# Side-chain substitutions in a nanobody against a RelE/ParE family toxin

The target was a bacterial RelE/ParE family toxin from a type II toxin-antitoxin system.

Target sequence: MSYSLRIKGSAVKALRRIPKTDRVRLIEAIDRLAAEPAAGGVLKGEFQGLRRLRVGSYRIIYEVDQGELTILVVRIGHRKDVYR

Starting nanobody, numbered sequentially along the chain: QVQLVESGGGLVQAGGSLRLSCAASGYTSDILAMGWFRQAPGKEREGVAAMGAFGVAKLYADSVKGRFTISRDKGKNTVYLQMDSLKPEDTATYYCAAWTLSGDYSGYNQWGQGTQVTVSS

Predicted structure:
């Protein structure tokens, strides 16, 4: 069973500005979430309800909707910046 | 930029099969997803099948599930649509499309010229 993928425009914009080698790894990681939606750890506090996947120095912040079988990528960024 | 070239369309009898191919070139590392869309005369363009850049995520329209299969070549930027058990209502121009990081990146923003599929009764 494969989840459908959605990516917020702001996350696509962030991905566009990431260096090519890291960008390719991030795109692959996003695609793989369709098969493993729980790969990222659960977040708390102001990001409660979201998950975080680590890809090198970058983080993918995403939400899993089991009812709609949908993964929504909410943010992508360097670990230093993504939580701001 | 990504350039997309479709092939494999044609005329086939109902119950038959066709395989469409879409070769992508250019900045293919910027592709998030590739897919197939179709449009019959007088109808709106509709999504048929889509696949994530690395072939993991796959999505099919309900009308083609179990009959159509999207796939890709490992190591090449070619996506295929295997169409089995074809019906006259599958008759349409089929377009390959890519969702890329270039230009307007809010959705599928690169399109092929289309290939005609005609299914006779």
């Amino acid at each position: 069973m494969s989840y459908s993928l959605r990516i917020k425009g702001s996350a696509v914009k962030a991905l566009r500005r990431i260096p090519k080698t890291d960008r390719v790894r991030l795109i692959e990681a996003i695609d793989r979430l369709a098969a493993e939606p729980a790969a990222g750890g659960v977040l708390k506090g102001e990001f409660q309800g979201l998950r975080r996947l680590r890809v090198g120095s970058y983080r993918i912040i995403y939400e899993v909707d089991q009812g709609e079988l949908t993964i929504l990528v909410v943010r992508i960024g360097h670990r230093k910046d993504v939580y701001r | 930029q990504v350039q997309l070239v479709e092939s494999g369309g044609g005329l086939v009898q109902a119950g038959g099969s066709l395989r469409l191919s879409c070769a992508a070139s250019g900045y293919t590392s910027d592709i998030l997803a590739m897919g197939w869309f179709r449009q019959a005369p007088g109808k709106e363009r509709e999504g048929v099948a889509a696949m994530g850049a690395f072939g993991v995520a796959k999505l099919y329209a309900d009308s083609v599930k179990g009959r159509f299969t999207i796939s890709r070549d490992k190591g090449k930027n070619t996506v295929y649509l295997q169409m089995d058990s074809l019906k006259p209502e599958d008759t349409a121009t089929y377009y390959c499309a890519a969702w890329t990081l270039s230009g307007d990146y809010s959705g599928y923003n690169q399109w092929g010229q289309g290939t005609q599929v005609t299914v006779s009764s």

All structures and outcomes were computed, and none was measured by experiment.

## 1. G55→F

Nanobody G55, in CDR2, made a backbone hydrogen bond to D31 on a target helix. With phenylalanine there, predicted affinity fell sharply, and the starting design remained the parent. The variant had no reliable binding pose. Glycine probably let the loop approach the helix more closely than a bulky ring could.

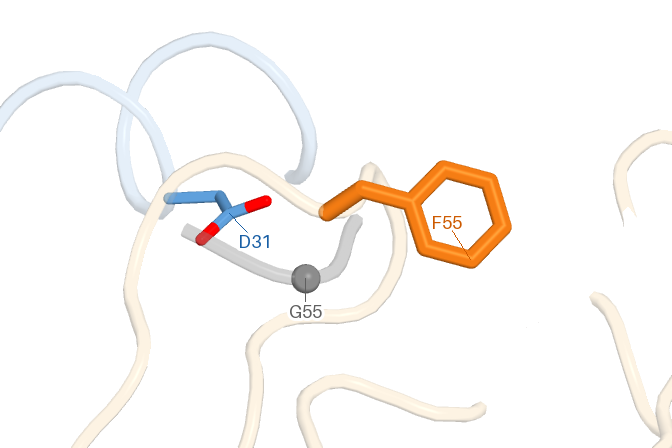
G55→F beside target D31, with the old side chain in gray, the new one in orange and target residues in blue. Each close-up shows one of several predicted models, with close polar atoms joined by dashes; the description keeps to bonds found in a majority of the models.

## 2. F54→S

The neighboring F54 lay against target I27, E28 and D31, and its backbone also bonded to D31. Substituting serine was computed to be highly unfavorable and was not kept. No convincing complex emerged, plausibly because a small polar side chain could not cover the helix surface as the ring had.

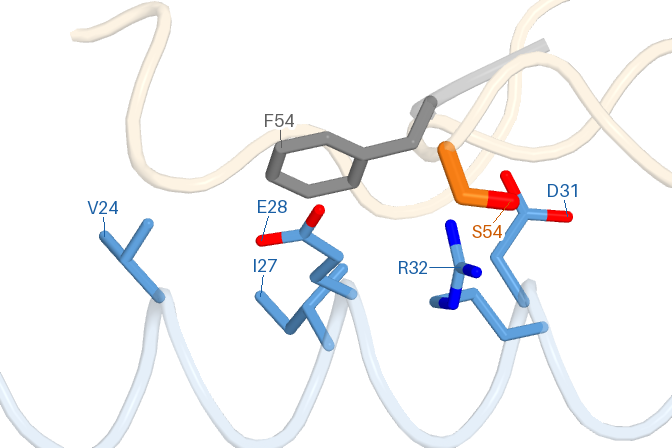
F54→S laid onto the parent's pose, with target V24, I27, E28, D31 and R32.

## 3. G55→L and A57→F

This variant changed both G55 and A57 in CDR2. Each bonded to target D31 through its backbone, and A57 also touched target L5. The modelled interaction became much weaker, so the parent stayed. The pose was too uncertain to interpret. Added bulk near D31 was a likely cause, though this variant alone could not apportion the blame.

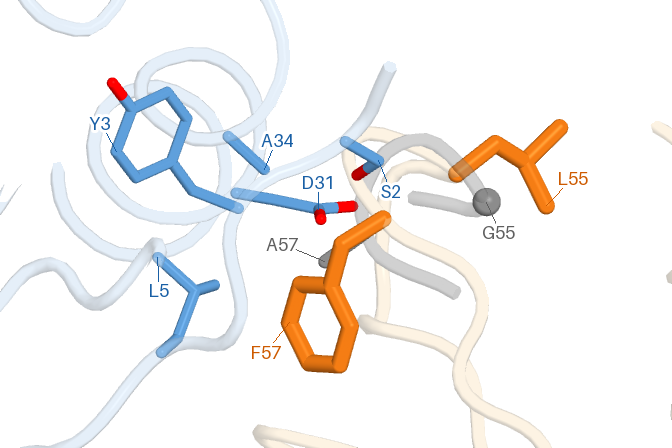
G55→L and A57→F laid onto the parent's pose, with target S2, Y3, L5, D31 and A34.

## 4. L101→W

In CDR3, L101 rested against target L15, R16 and R23, with a backbone hydrogen bond to R16. Tryptophan was expected to hurt binding severely and was rejected. The nanobody could no longer be placed with confidence, suggesting that the indole ring was too large for a site that accommodated leucine.

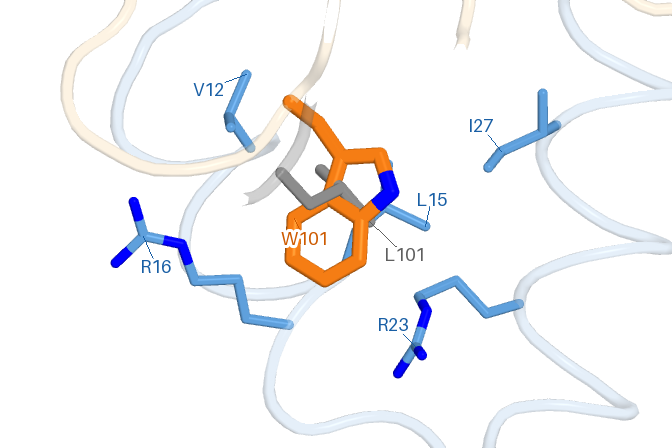
L101→W among target V12, L15, R16, R23 and I27.

## 5. A57→F

Next, A57 was changed alone, replacing the methyl group that touched target L5. The modelled interface deteriorated, and the parent was retained. F57 kept the backbone bond to target D31 but met S2, Y3 and A34 instead of L5, as though the ring could not fit where alanine had. The loss was milder than in variant 3, implicating G55→L in the additional damage there.

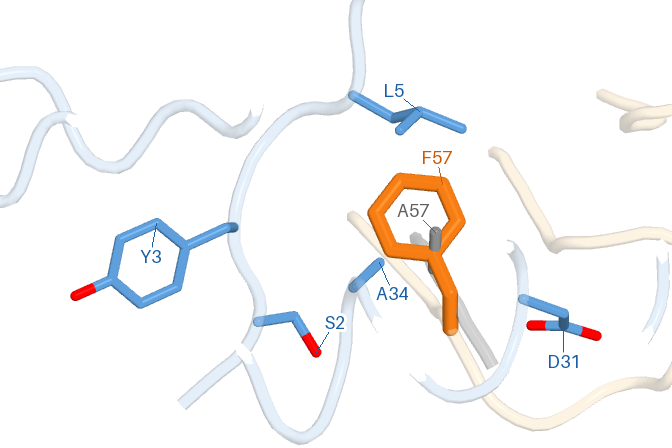
A57→F with target S2, Y3, L5, D31 and A34.

## 6. L101→I

Position 101, where leucine contacted target L15, R16 and R23, received the isomer isoleucine. Predicted affinity rose, and this variant became the parent. I101 preserved those contacts and the backbone bond to R16 while adding target V12, which nanobody Y105 ceased to touch. Given the tryptophan result, the site appeared to reward a well-shaped aliphatic group over sheer size.

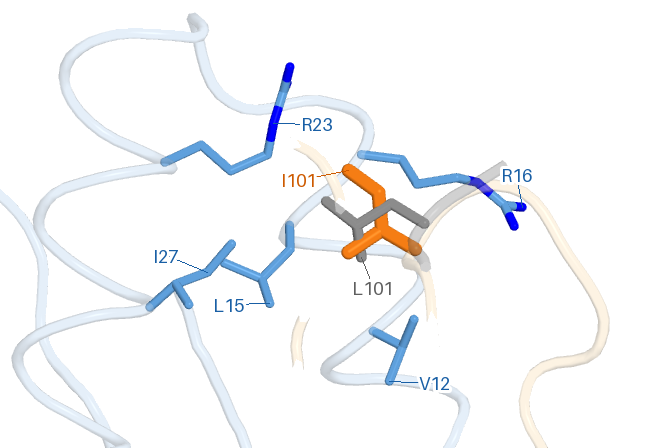
L101→I among target V12, L15, R16, R23 and I27.

## 7. F54→L

Leucine replaced the F54 ring that covered target I27, E28 and D31. The substitution was computed to be strongly unfavorable and was dropped. As with serine, no dependable pose was found. Hydrophobicity alone seemed insufficient here, and the broad, flat face of the ring probably mattered.

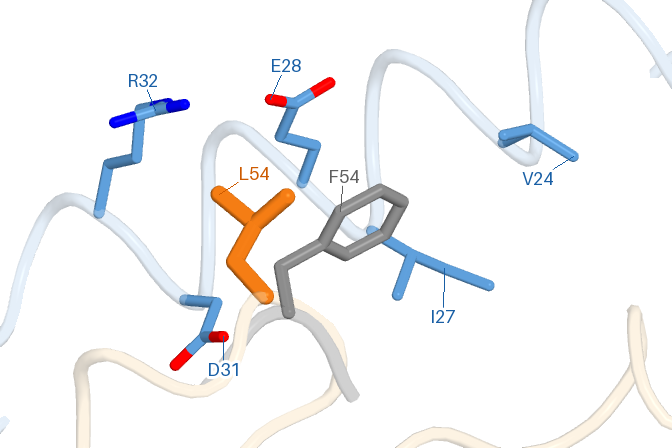
F54→L laid onto the parent's pose, with target V24, I27, E28, D31 and R32.

## 8. G103→H and S106→N

In CDR3, G103 only grazed target R16, and S106 had no consistent target contact. With histidine and asparagine in their places, the modelled interaction grew stronger, and both were carried into the new parent. The H103 backbone formed a hydrogen bond to target R16, while N106 bonded to the backbone of target I7. These links may have anchored the loop, but neither substitution was tested alone.

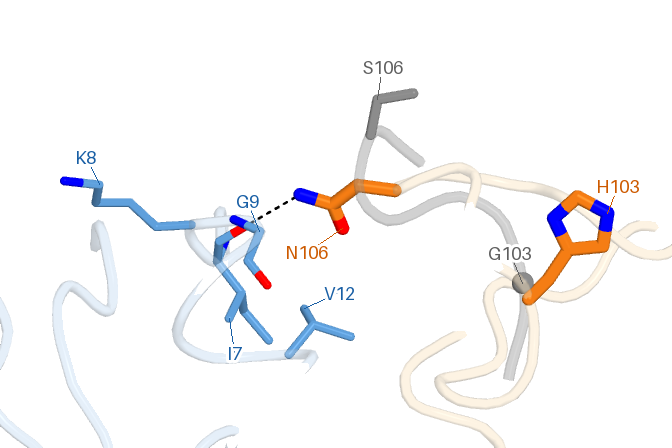
G103→H and S106→N, with target I7, K8, G9 and V12.

## 9. L59→K

L59, in CDR2, leaned on S4 in a target strand. Lysine left predicted affinity essentially unchanged, and the parent stood. K59 scarcely reached S4, while nanobody N106 gained contact with target G9. The leucine contact seemed to be minor, or its loss was offset.

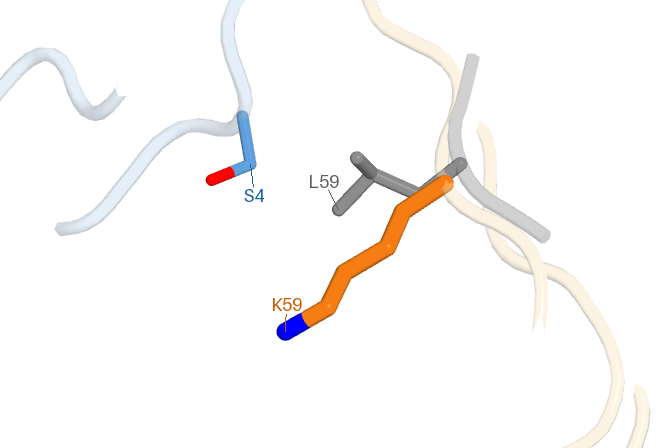
L59→K beside target S4.

## 10. G52→K

G52, also in CDR2, made only glancing contact with target D31. When lysine was introduced, the modelled interface deteriorated drastically, and the variant was discarded. It yielded no trustworthy pose. Although lysine can pair with aspartate, there was probably no room for its long side chain, or the loop needed glycine's flexibility.

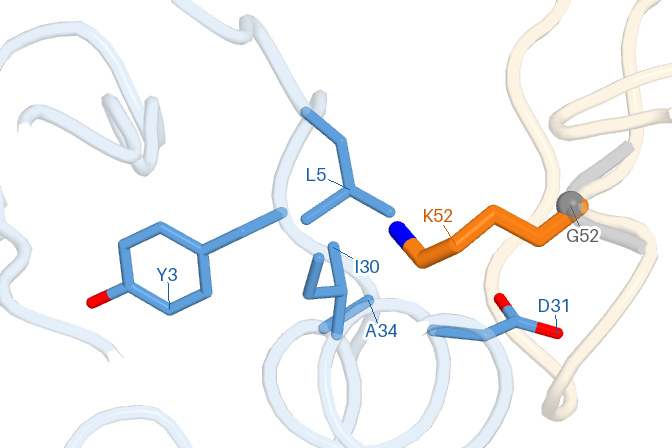
G52→K laid onto the parent's pose, with target Y3, L5, I30, D31 and A34.

## 11. D104→T

D104 in CDR3 just brushed target R16. Threonine was computed to be neutral and was not adopted. T104 had no lasting contact with the target, so the aspartate's negative charge had apparently contributed little despite the nearby arginine.

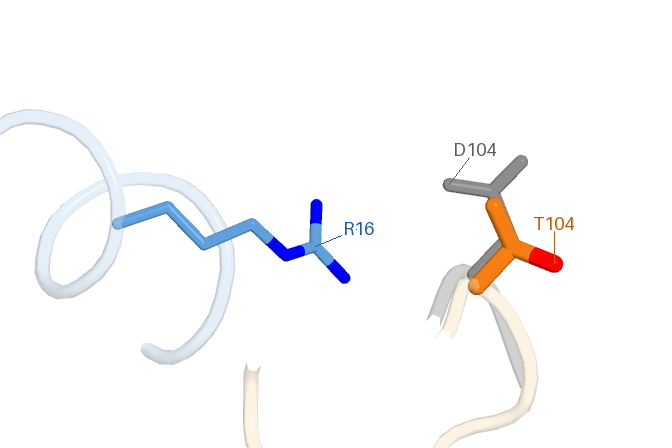
D104→T near target R16.

## 12. S29→D and F54→L

S29 in CDR1 lay at the fringe of target K20, V24 and I27, while F54 sat on target I27, E28 and D31. Replacing them with aspartate and leucine lowered predicted affinity, leaving the parent in place.

D29 formed a salt bridge with target K20 and touched V24. L54 kept its backbone bond to target D31 but lay on E28 and R32, losing I27. Among other shifts, nanobody W99 and N106 both lost their contacts with target I7. Leucine was the likelier culprit, given variant 7. The loss was smaller this time, but the parent had changed too, so D29 could not be credited.

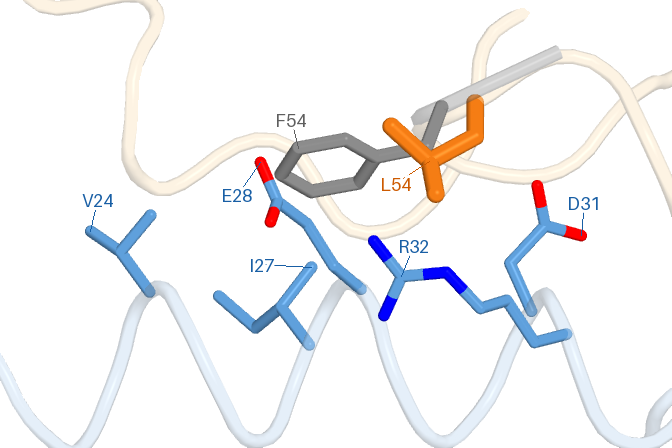
F54→L in the double variant, with target V24, I27, E28, D31 and R32.

## 13. V56→I

V56 in CDR2 packed against target D31 and R32 and bonded to D31 through its backbone. Isoleucine improved the modelled interface, making this variant the parent. I56 kept the same partners, while nanobody A53 gained a backbone bond to target D31 and nanobody A57 gained contact with target A35. The extra carbon may have seated the whole loop more snugly on the helix.

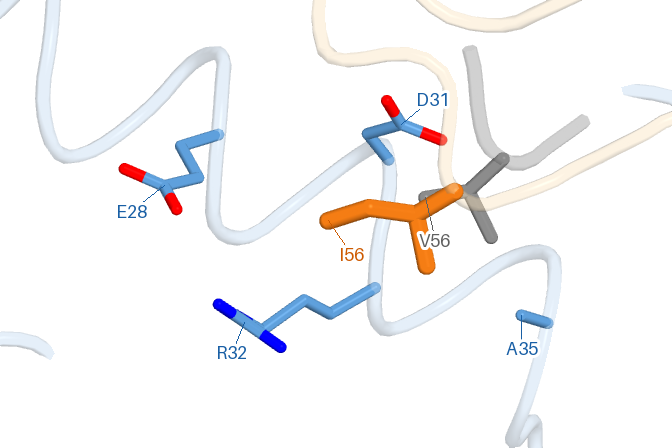
V56→I with target E28, D31, R32 and A35.

## 14. W99→V

W99 in CDR3 spread across target strand residues L5, R6 and I7. Predicted affinity dropped steeply with valine, which was not retained. V99 made no steady contact, presumably being too short to reach the strand. A new salt bridge between nanobody D104 and target R16 did not compensate.

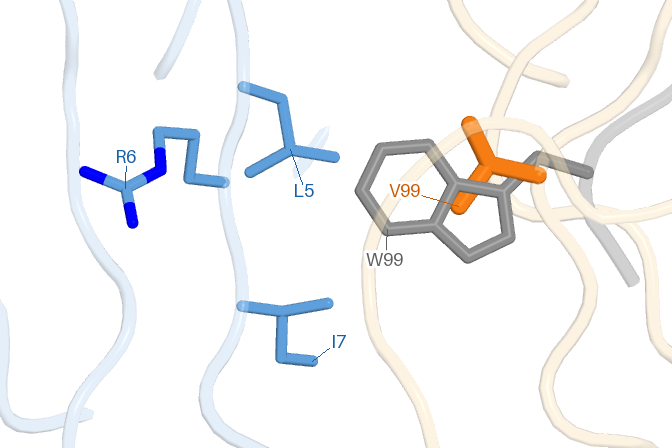
W99→V beside target L5, R6 and I7.

## 15. D30→E

D30 in CDR1 touched target R23 and formed a salt bridge with it. Lengthening it to glutamate left the modelled interaction about as strong, and the parent was kept. E30 nevertheless had no persistent target contact. The bridge may have been worth little, as is common for ion pairs exposed to water.

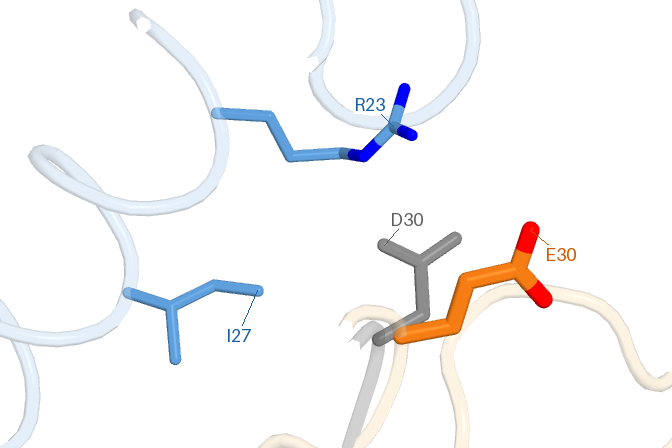
D30→E with target R23 and I27.

## 16. K58→R and D104→W

K58 in CDR2 made a backbone hydrogen bond to target S2, and D104 lay at the edge of target R16. Together, arginine and tryptophan were expected neither to help nor to hurt, and neither was carried forward. R58 preserved the bond, which needed no particular side chain. W104, like threonine earlier, found no regular partner and probably faced solvent.

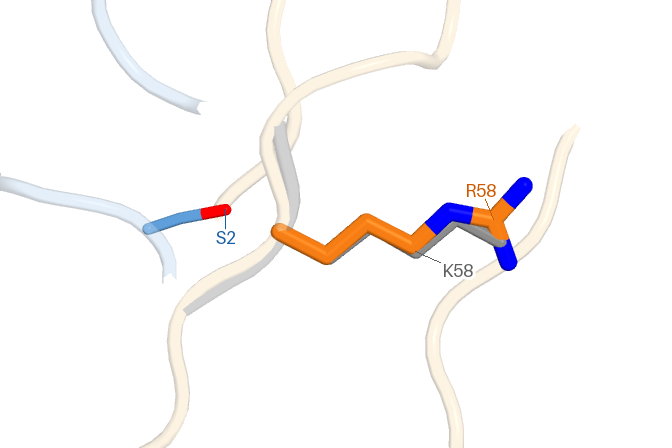
K58→R beside target S2.

## 17. S29→D

S29, in faint contact with target K20, V24 and I27, was now changed alone. Predicted affinity held roughly level, so the parent remained. D29 again packed against target K20 and formed a salt bridge, whose benefit may have been cancelled by the cost of shedding water. This result supported F54→L as the source of the loss in variant 12.

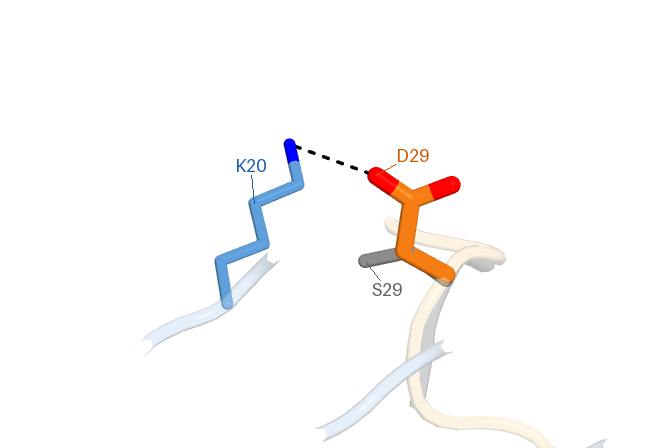
S29→D beside target K20.

## 18. L32→K

L32 in CDR1 touched target I7 and I27, bridging strand and helix. Lysine was computed to be very unfavorable and was rejected. No credible pose remained, most likely because a charged group had been placed between hydrophobic side chains with nothing to neutralize it.

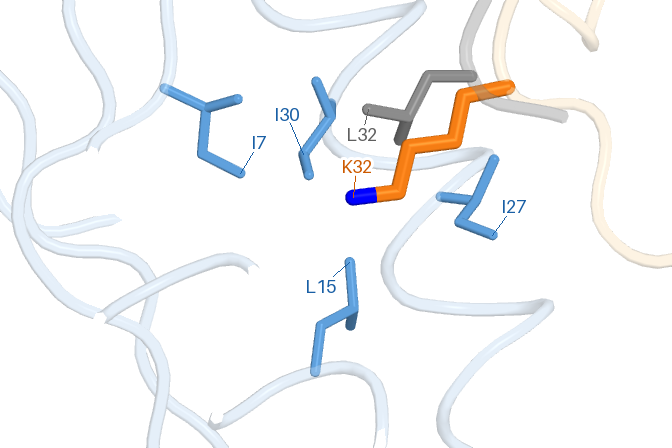
L32→K laid onto the parent's pose, with target I7, L15, I27 and I30.

## The final design and what the target favors

The best design was variant 13, carrying V56→I, L101→I, G103→H and S106→N. Its predicted affinity was far above that of the starting nanobody, and its interface was modelled with confidence.

Final sequence: QVQLVESGGGLVQAGGSLRLSCAASGYTSDILAMGWFRQAPGKEREGVAAMGAFGIAKLYADSVKGRFTISRDKGKNTVYLQMDSLKPEDTATYYCAAWTISHDYNGYNQWGQGTQVTVSS

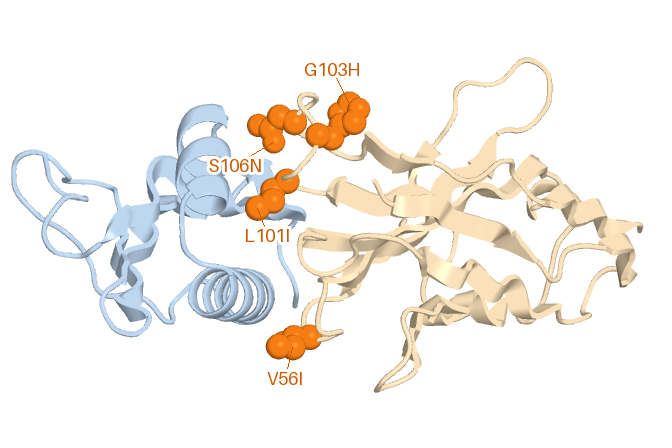
The final complex, with the target in pale blue, the nanobody in pale orange and side chains that differ from the start as orange spheres.

The predictions favored a hydrophobic core with a particular shape at each nanobody position: leucine at 32 against target I7 and I27, phenylalanine at 54 against I27 and E28, tryptophan at 99 across L5 to I7, and isoleucine at 101 against V12, L15, R16 and R23.

They also favored a compact CDR2 whose backbone, from A53 through A57, bonded to target D31. That arrangement went with glycine at 52 and 55, alanine at 57 and isoleucine at 56. In CDR3, H103 and N106 were favored as a pair, adding hydrogen bonds to target R16 and I7.

Nanobody positions 29, 30, 58, 59 and 104 tolerated the substitutions tried, and gaining or losing a peripheral salt bridge made little predicted difference. The changes to avoid, according to the models, were bulk at 52, 55, 57 or 101, loss of the aromatic ring at 54 or 99, and charge at 32.